The target is a zinc-binding dehydrogenase from Gammaproteobacteria, possibly just one domain of it: AHAVRRAEIKAEQNVLVIGAGPSGLATAAIARAKGAHVVVADIDCQRRQHVVDHLAINVFDPTQEGFIAALSEVFGGELACVVLDATG

The starting binder is a nanobody (VHH), numbered sequentially along the chain: QVQLVESGGGLVQAGGTLKLSCAASGSIDSILRMAWYRQAPGKQRELVASISDDGDTDYADSVKGRFTISKDNAENTLYLRMNSLKPEDTAVYYCKAKIRTGALERLYWGQGTQVTVSS

Predicted structure:
């Protein structure tokens, strides 16, 4: 909640959240509720599946080949405008 | 695989009205959010209005009270009714949609439609 408020996340912003732990999930959920377009990235397969199961938000492995291209594709050819580091 | 096509732009005198449409087609499981943006010459593209799946709307201050965003879920079509048009509203208007196909949500942009408001 604090990171989202401090960053002044607004509707229609492209937001990348790095880390799918408890802080990352909370950050992603709040940003989505504000109308932002959210993607989560985490190297851990089980954490990524948890995002899918509970938030239905796009999630990618940032170490996978093609990660930057996948981000651009889901953001309609744009880049992330806000990157939030939730890895601690 | 998804296309957004805007229509309804044109030349109109100040004070006039236009209605823009944006039709979405292709592999669409659901449309999660739609928006209108505009870009005037030499300026950055700016948000005009947005509408969520639940129907919640948001408007730029410069268009509040004059523009109305709406959608037709059965036809996957977004509308923008623009009243009391001003020369400052002259821009290319773009449709943007967040669309789910399968497991992924993606943002798509239309090609744009020109709106020109003359004095």
């Amino acid at each position: 909640a604090h990171a989202v408020r401090r960053a002044e996340i607004k509707a229609e912003q492209n937001v990348l959240v790095i880390g799918a732990g408890p802080s990352g999930l909370a950050t992603a959920a709040i940003a989505r509720a504000k109308g932002a377009h959210v993607v989560v990235a985490d190297i851990d397969c089980q954490r990524r599946q948890h995002v899918v199961d509970h938030l239905a938000i796009n999630v990618f492995d940032p170490t996978q080949e093609g990660f930057i291209a996948a981000l651009s594709e889901v953001f309609g050819g744009e880049l992330a405008c806000v990157v939030l580091d939730a890895t601690g | 695989q998804v296309q957004l096509v805007e229509s309804g732009g044109g030349l109109v005198q100040a004070g006039g009205t236009l209605k823009l449409s944006c039709a979405a087609s292709g592999s669409i499981d659901s449309i999660l959010r739609m928006a209108w943006y505009r870009q005037a010459p030499g300026k950055q593209r700016e948000l005009v209005a947005s509408i969520s799946d639940d129907g919640d709307t948001d408007y730029a201050d410069s268009v509040k009270g004059r523009f109305t965003i709406s959608k037709d879920n059965a036809e996957n079509t977004l509308y923008l009714r623009m009243n009391s048009l001003k020369p400052e509203d002259t821009a290319v208007y773009y449709c943007k949609a967040k669309i789910r196909t399968g497991a992924l949500e993606r943002l798509y942009w239309g090609q744009g439609t020109q709106v020109t408001v003359s004095s």

The site spans the target's loop residue Glu12, strand residue His37, the loop around Ala56 and Asn58, and the stretch from Glu73 to Glu78. The binder starts with Arg33, Tyr37, Leu47 and Lys96 around Glu12, while its CDR3 reaches across the rest. All structures and binding outcomes here are computed, and none is measured. Each variant is built on the best design so far, the incumbent, and compared with it.

With R33K+K96R, the predicted interaction suffers badly. Binder Arg33 in CDR1 and Lys96 in CDR3 both form salt bridges with target Glu12, and swapping them leaves no reliable pose. The charges are preserved, so reach and geometry probably matter at one or both positions.

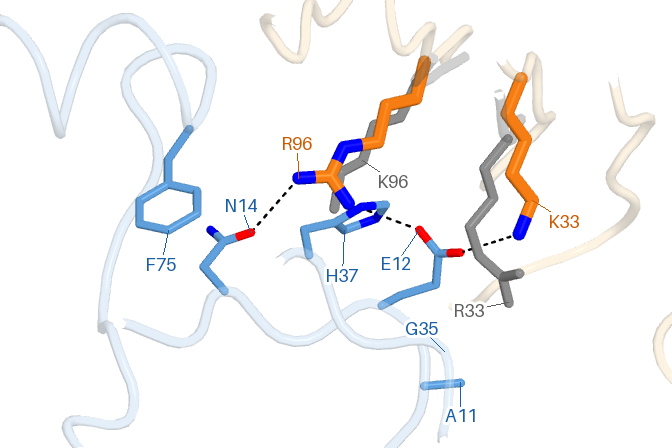
R33K+K96R near target Glu12 and His37, with old side chains gray, new ones orange and target residues blue. In every panel, a dashed line is a polar contact in that particular model; a bond that most other predictions lack is treated as absent in the text.

For K98Q, computed binding heads sharply downward. Lys98 in CDR3 lies against target His37 and hydrogen-bonds to it, whereas the glutamine variant cannot be placed confidently. Glutamine can also donate hydrogen bonds, so its shorter reach or missing charge may be the trouble.

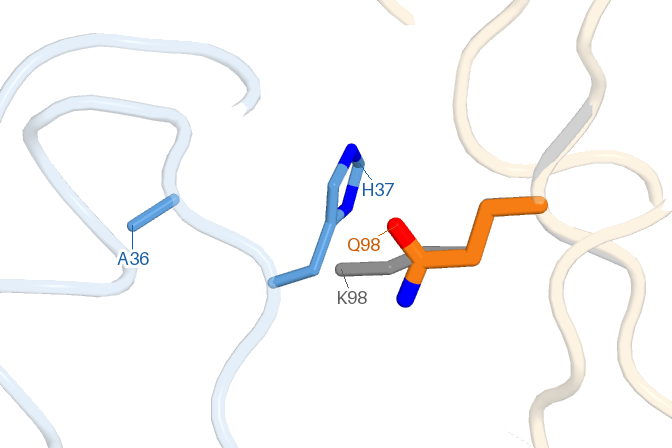
K98Q laid onto the earlier pose, beside target Ala36 and His37.

Once K96Y is made, the modelled interaction is severely undermined. A neutral, bulky ring cannot reproduce the lysine's salt bridge to target Glu12, which plausibly explains why no dependable pose emerges.

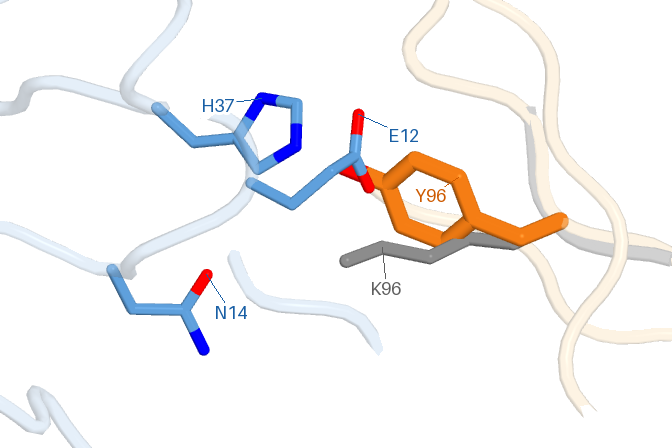
K96Y laid onto the earlier pose, near target Glu12, Asn14 and His37.

For the binder carrying T101I, predicted association is favored over the incumbent. Neither side chain at this CDR3 position touches the target consistently, and neighboring Arg100 even loses its hydrogen bond to the backbone of target Ala56. The contacts do not explain the gain. T101I is carried forward.

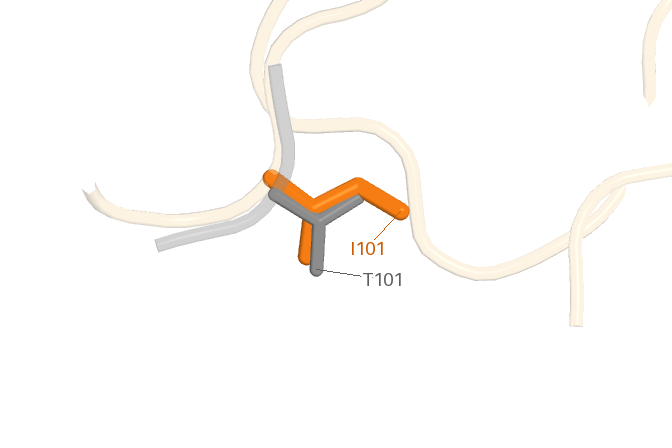
T101I, with no target residue close enough to draw.

The L104R+L107M variant is predicted to be a much weaker binder. In CDR3, Leu104 only brushes target Asn58, Phe60 and Val74, while Leu107 nestles against His37 and Phe75 and pairs its backbone with Val74. The variant has no trustworthy pose. Either a charge beside hydrophobic residues or the loss of leucine's branched shape could be responsible.

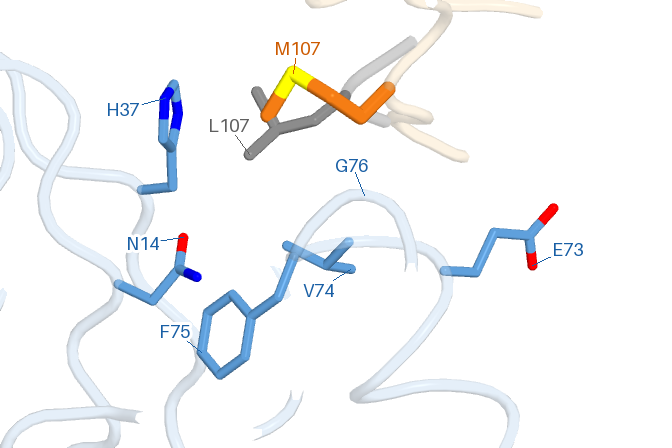
L107M near target His37, Val74 and Phe75.

R106H leaves predicted affinity about as it is. Arg106 in CDR3 forms a salt bridge with target Glu73 and rests on Val74, while histidine simply leans on Glu73. That salt bridge appears dispensable, but with no gain the incumbent keeps its arginine.

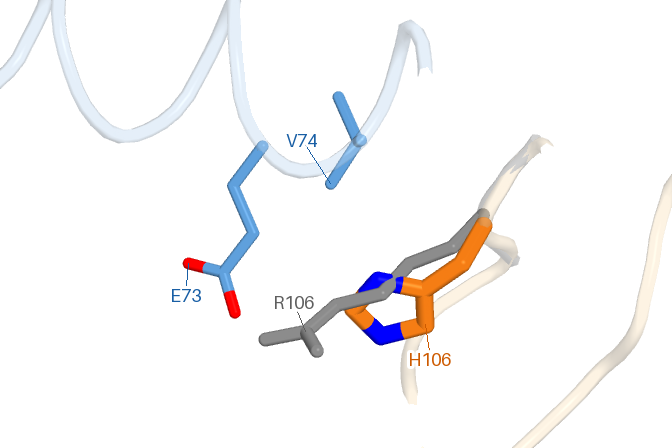
R106H beside target Glu73 and Val74.

The modelled interaction suffers with L32Q. Leu32 in CDR1 grazes target Arg32, and glutamine makes no lasting contact. So small a loss hardly accounts for the result, and an effect on the loop's own shape is possible.

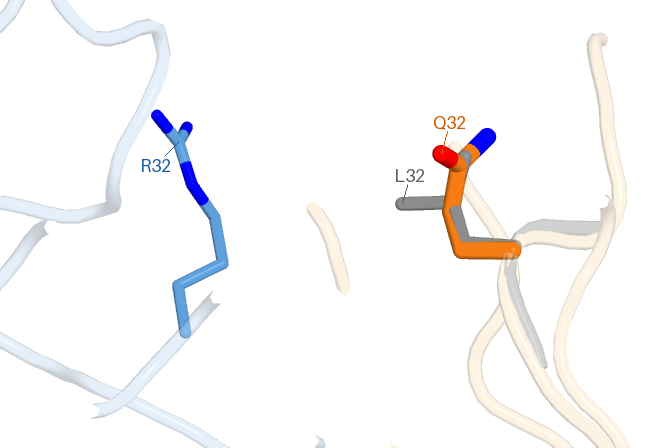
Binder edit L32Q near target Arg32.

S50Q sends predicted binding steeply down. Ser50 in CDR2 sits against target Glu12, and with glutamine there is no convincing pose. My inference is that the longer side chain crowds the space holding the glutamate.

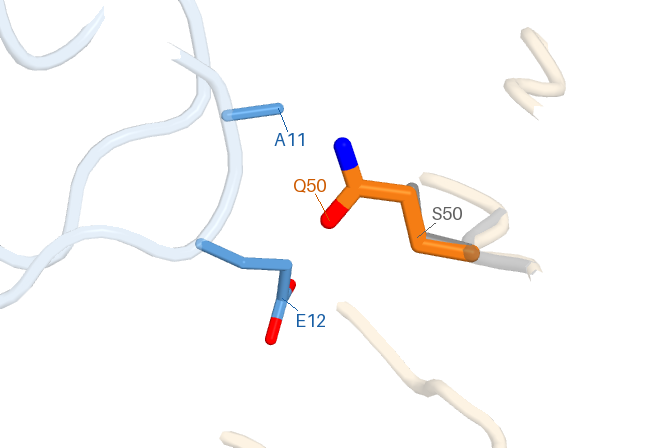
S50Q laid onto the earlier pose, beside target Ala11 and Glu12.

Once S50I+L107Y is made, the computed interaction is greatly weakened. Both edits add bulk at existing contacts, one against target Glu12 and the other against His37 and Phe75, and the pose becomes uncertain. Crowding would fit the S50Q result, though the two edits cannot be judged separately.

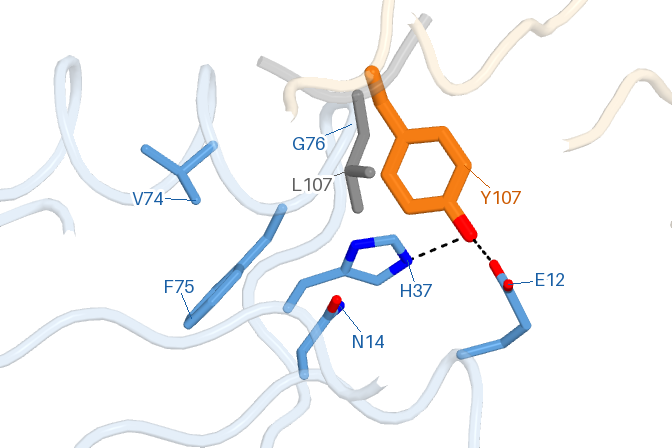
L107Y near target His37, Phe75 and Gly76.

With K98L, predicted association is strongly disfavored relative to the incumbent. Binder Lys98 lies on target His37 and close to the like charge of Arg32. Leucine removes that potential repulsion and could still offer packing, yet it yields no reliable pose. Together with K98Q, this suggests a need for length, positive charge or both.

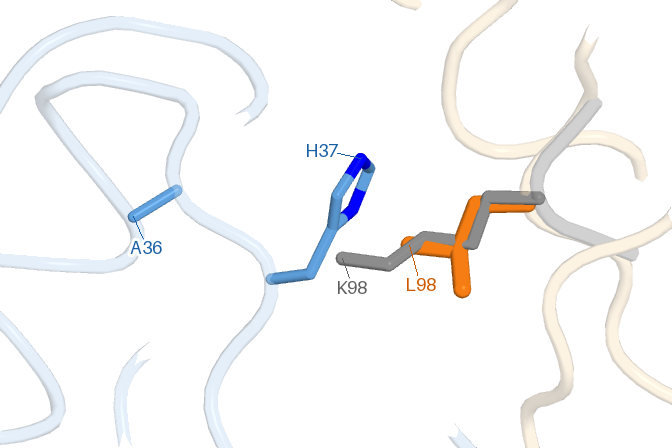
K98L beside target Ala36 and His37.

The R33H+E105H variant is expected to be a weaker binder. Binder Arg33 bridges to target Glu12 and touches Gly35, while His33 manages only a hydrogen bond to Glu12. Nearby, binder Tyr37 gains packing on that glutamate and Ser50 loses it. In CDR3, His105 keeps the backbone hydrogen bond to target Asn58 but trades Glu105's salt bridge with Arg32 for contact with Ala56. Lost charge pairing at either position is a likely cause.

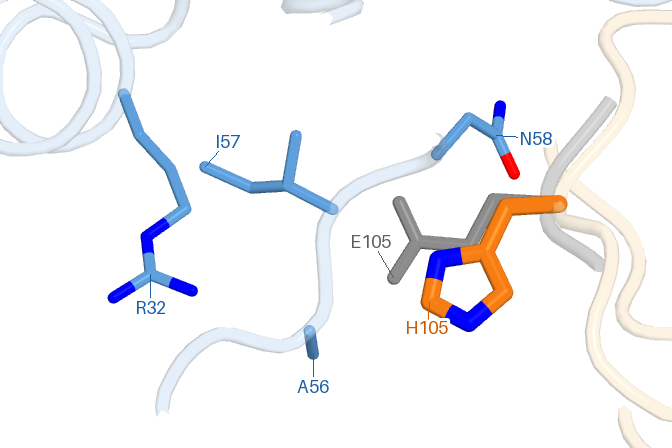
E105H near target Arg32, Ala56 and Asn58.

L32S+K98R greatly improves predicted affinity. Binder Ser32 only grazes target Arg32, as leucine did. Arg98 still lies on His37, near the positive charge of Arg32, and now hydrogen-bonds to both His37 and the Ala36 backbone. Elsewhere, binder Lys96 gains a hydrogen bond to His37, Arg100 recovers its bond to Ala56 and Asp58 settles against Ala11, while Tyr37 loses its bond to Glu12.

Arginine's long reach and broad, donor-rich tip offer a reasonable explanation, but neither edit is tested alone, so the credit stays with the pair. Both join T101I in the new incumbent.

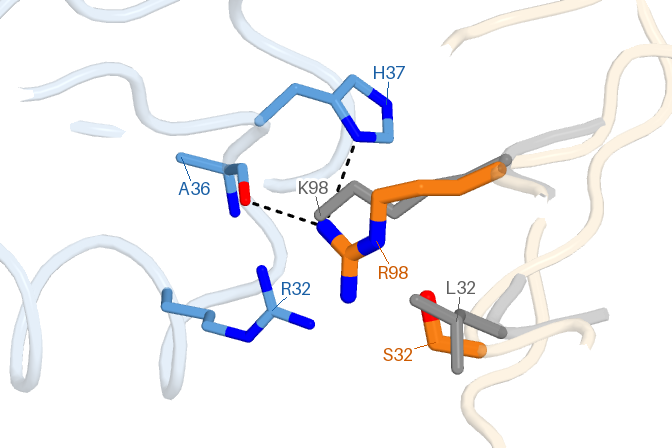
L32S+K98R near target Arg32, Ala36 and His37.

The predicted interaction suffers with R106L+L107V. Leu106 keeps the packing on target Glu73 and Val74 but drops the salt bridge. Val107 retains leucine's contacts and adds Gly76, while binder Asp58 leaves Ala11. Since R106H loses the same salt bridge without a penalty, I suspect a poorer fit of one of the new side chains, though the contacts do not settle it.

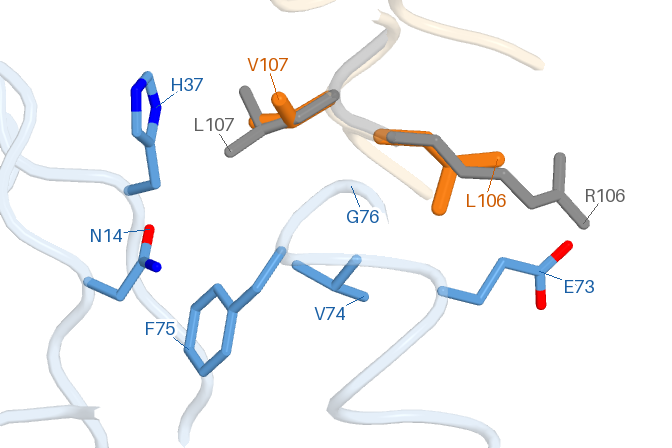
R106L+L107V beside target His37, Glu73, Val74 and Phe75.

For A35L+R98S, computed binding moves far downward. Binder Ala35 in CDR1 sits against target Glu12, where leucine may be too large, and serine is probably too short to reproduce Arg98's bonds to Ala36 and His37. With no credible pose, either explanation remains open.

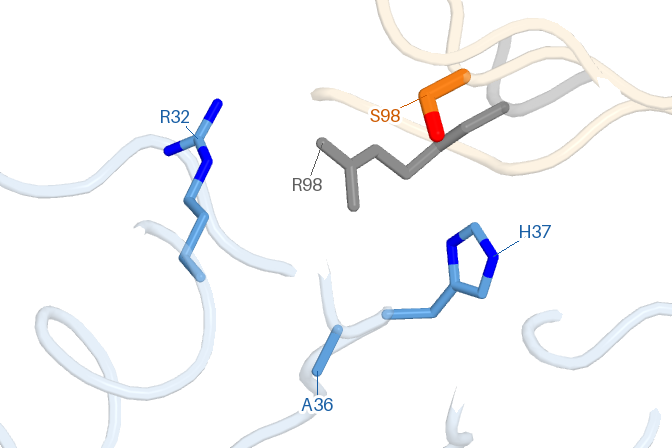
R98S near target Arg32, Ala36 and His37.

Once R98N+E105M is made, the modelled interaction is badly undermined, and the binder docks differently. Asn98 hydrogen-bonds to target Gln49 and Asp53, away from Ala36 and His37. Met105 gives up Arg32 and Asn58 to lie on Gln49, Val52 and Val59, pairing its backbone with Val59. These new contacts apparently cannot compensate for the original ones.

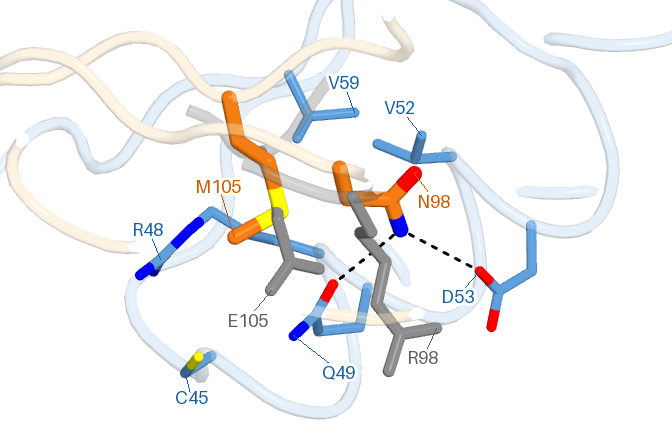
R98N+E105M near target Gln49, Val52, Asp53 and Val59, with the old binder laid onto the new pose.

For the binder carrying S50D+R98I, predicted association is heavily disfavored. The pose again changes, with Ile98 resting on target Gln49 and Val52 and Asp50 making no steady contact. Aspartate could repel target Glu12, which Ser50 touches, and isoleucine cannot supply arginine's side-chain hydrogen bonds. Either might dislodge the binder.

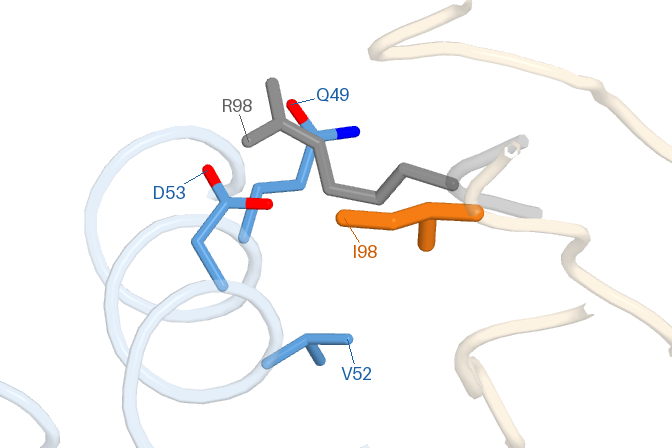
R98I near target Gln49, Val52 and Asp53, with the old binder laid onto the new pose.

The R106H variant, built now on the incumbent with Ser32 and Arg98, is about the same in predicted binding. Histidine keeps the packing on target Glu73 and Val74 without the salt bridge. Binder Tyr37 regains its hydrogen bond and packing with Glu12, and Leu104 meets Asn58, for no clear net benefit. Arg106 stays.

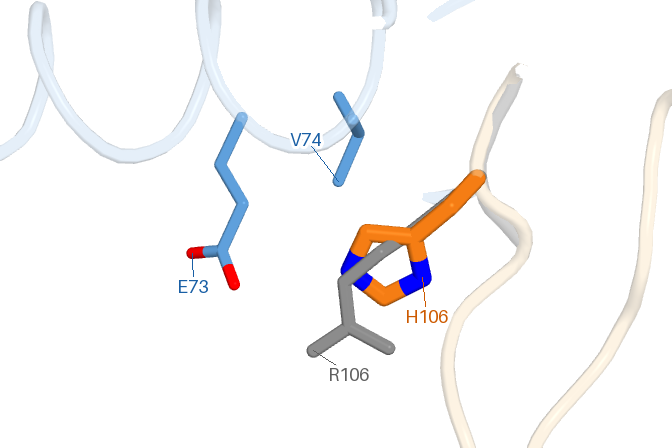
R106H against target Glu73 and Val74.

The best design overall is L32S+K98R+T101I, which has a confidently modelled interface and is predicted to bind far better than the start: QVQLVESGGGLVQAGGTLKLSCAASGSIDSISRMAWYRQAPGKQRELVASISDDGDTDYADSVKGRFTISKDNAENTLYLRMNSLKPEDTAVYYCKARIRIGALERLYWGQGTQVTVSS

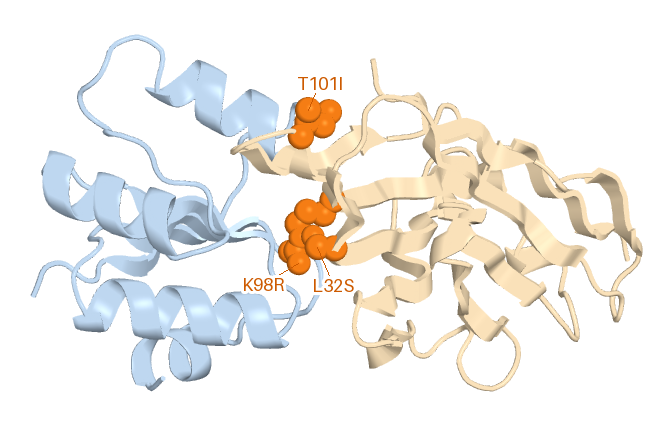
The final complex, with the target pale blue, the binder pale orange and side chains that differ from the start as orange spheres.

The predictions favor a binder that holds target Glu12 between Arg33 and Lys96, with Leu47 alongside and small residues at binder positions 35 and 50. At target Ala36 and His37, they favor a long, positively charged hydrogen-bond donor from position 98, even with target Arg32 nearby. Arginine does best there, in combination with Ser32.

Along the rest of CDR3, the favored design pairs Glu105 with target Arg32, fits Leu107 against His37 and Phe75, and makes backbone hydrogen bonds to Asn58 and Val74. The preferences at 105 and 107 are less certain because those positions only change alongside others. Position 106 accepts arginine or histidine, and Ile101 helps without a steady target contact.

On these predictions, avoid shorter, uncharged residues at 98, glutamine at 32, and added bulk or negative charge around target Glu12. Even exchanging the arginine and lysine that hold that glutamate is strongly disfavored.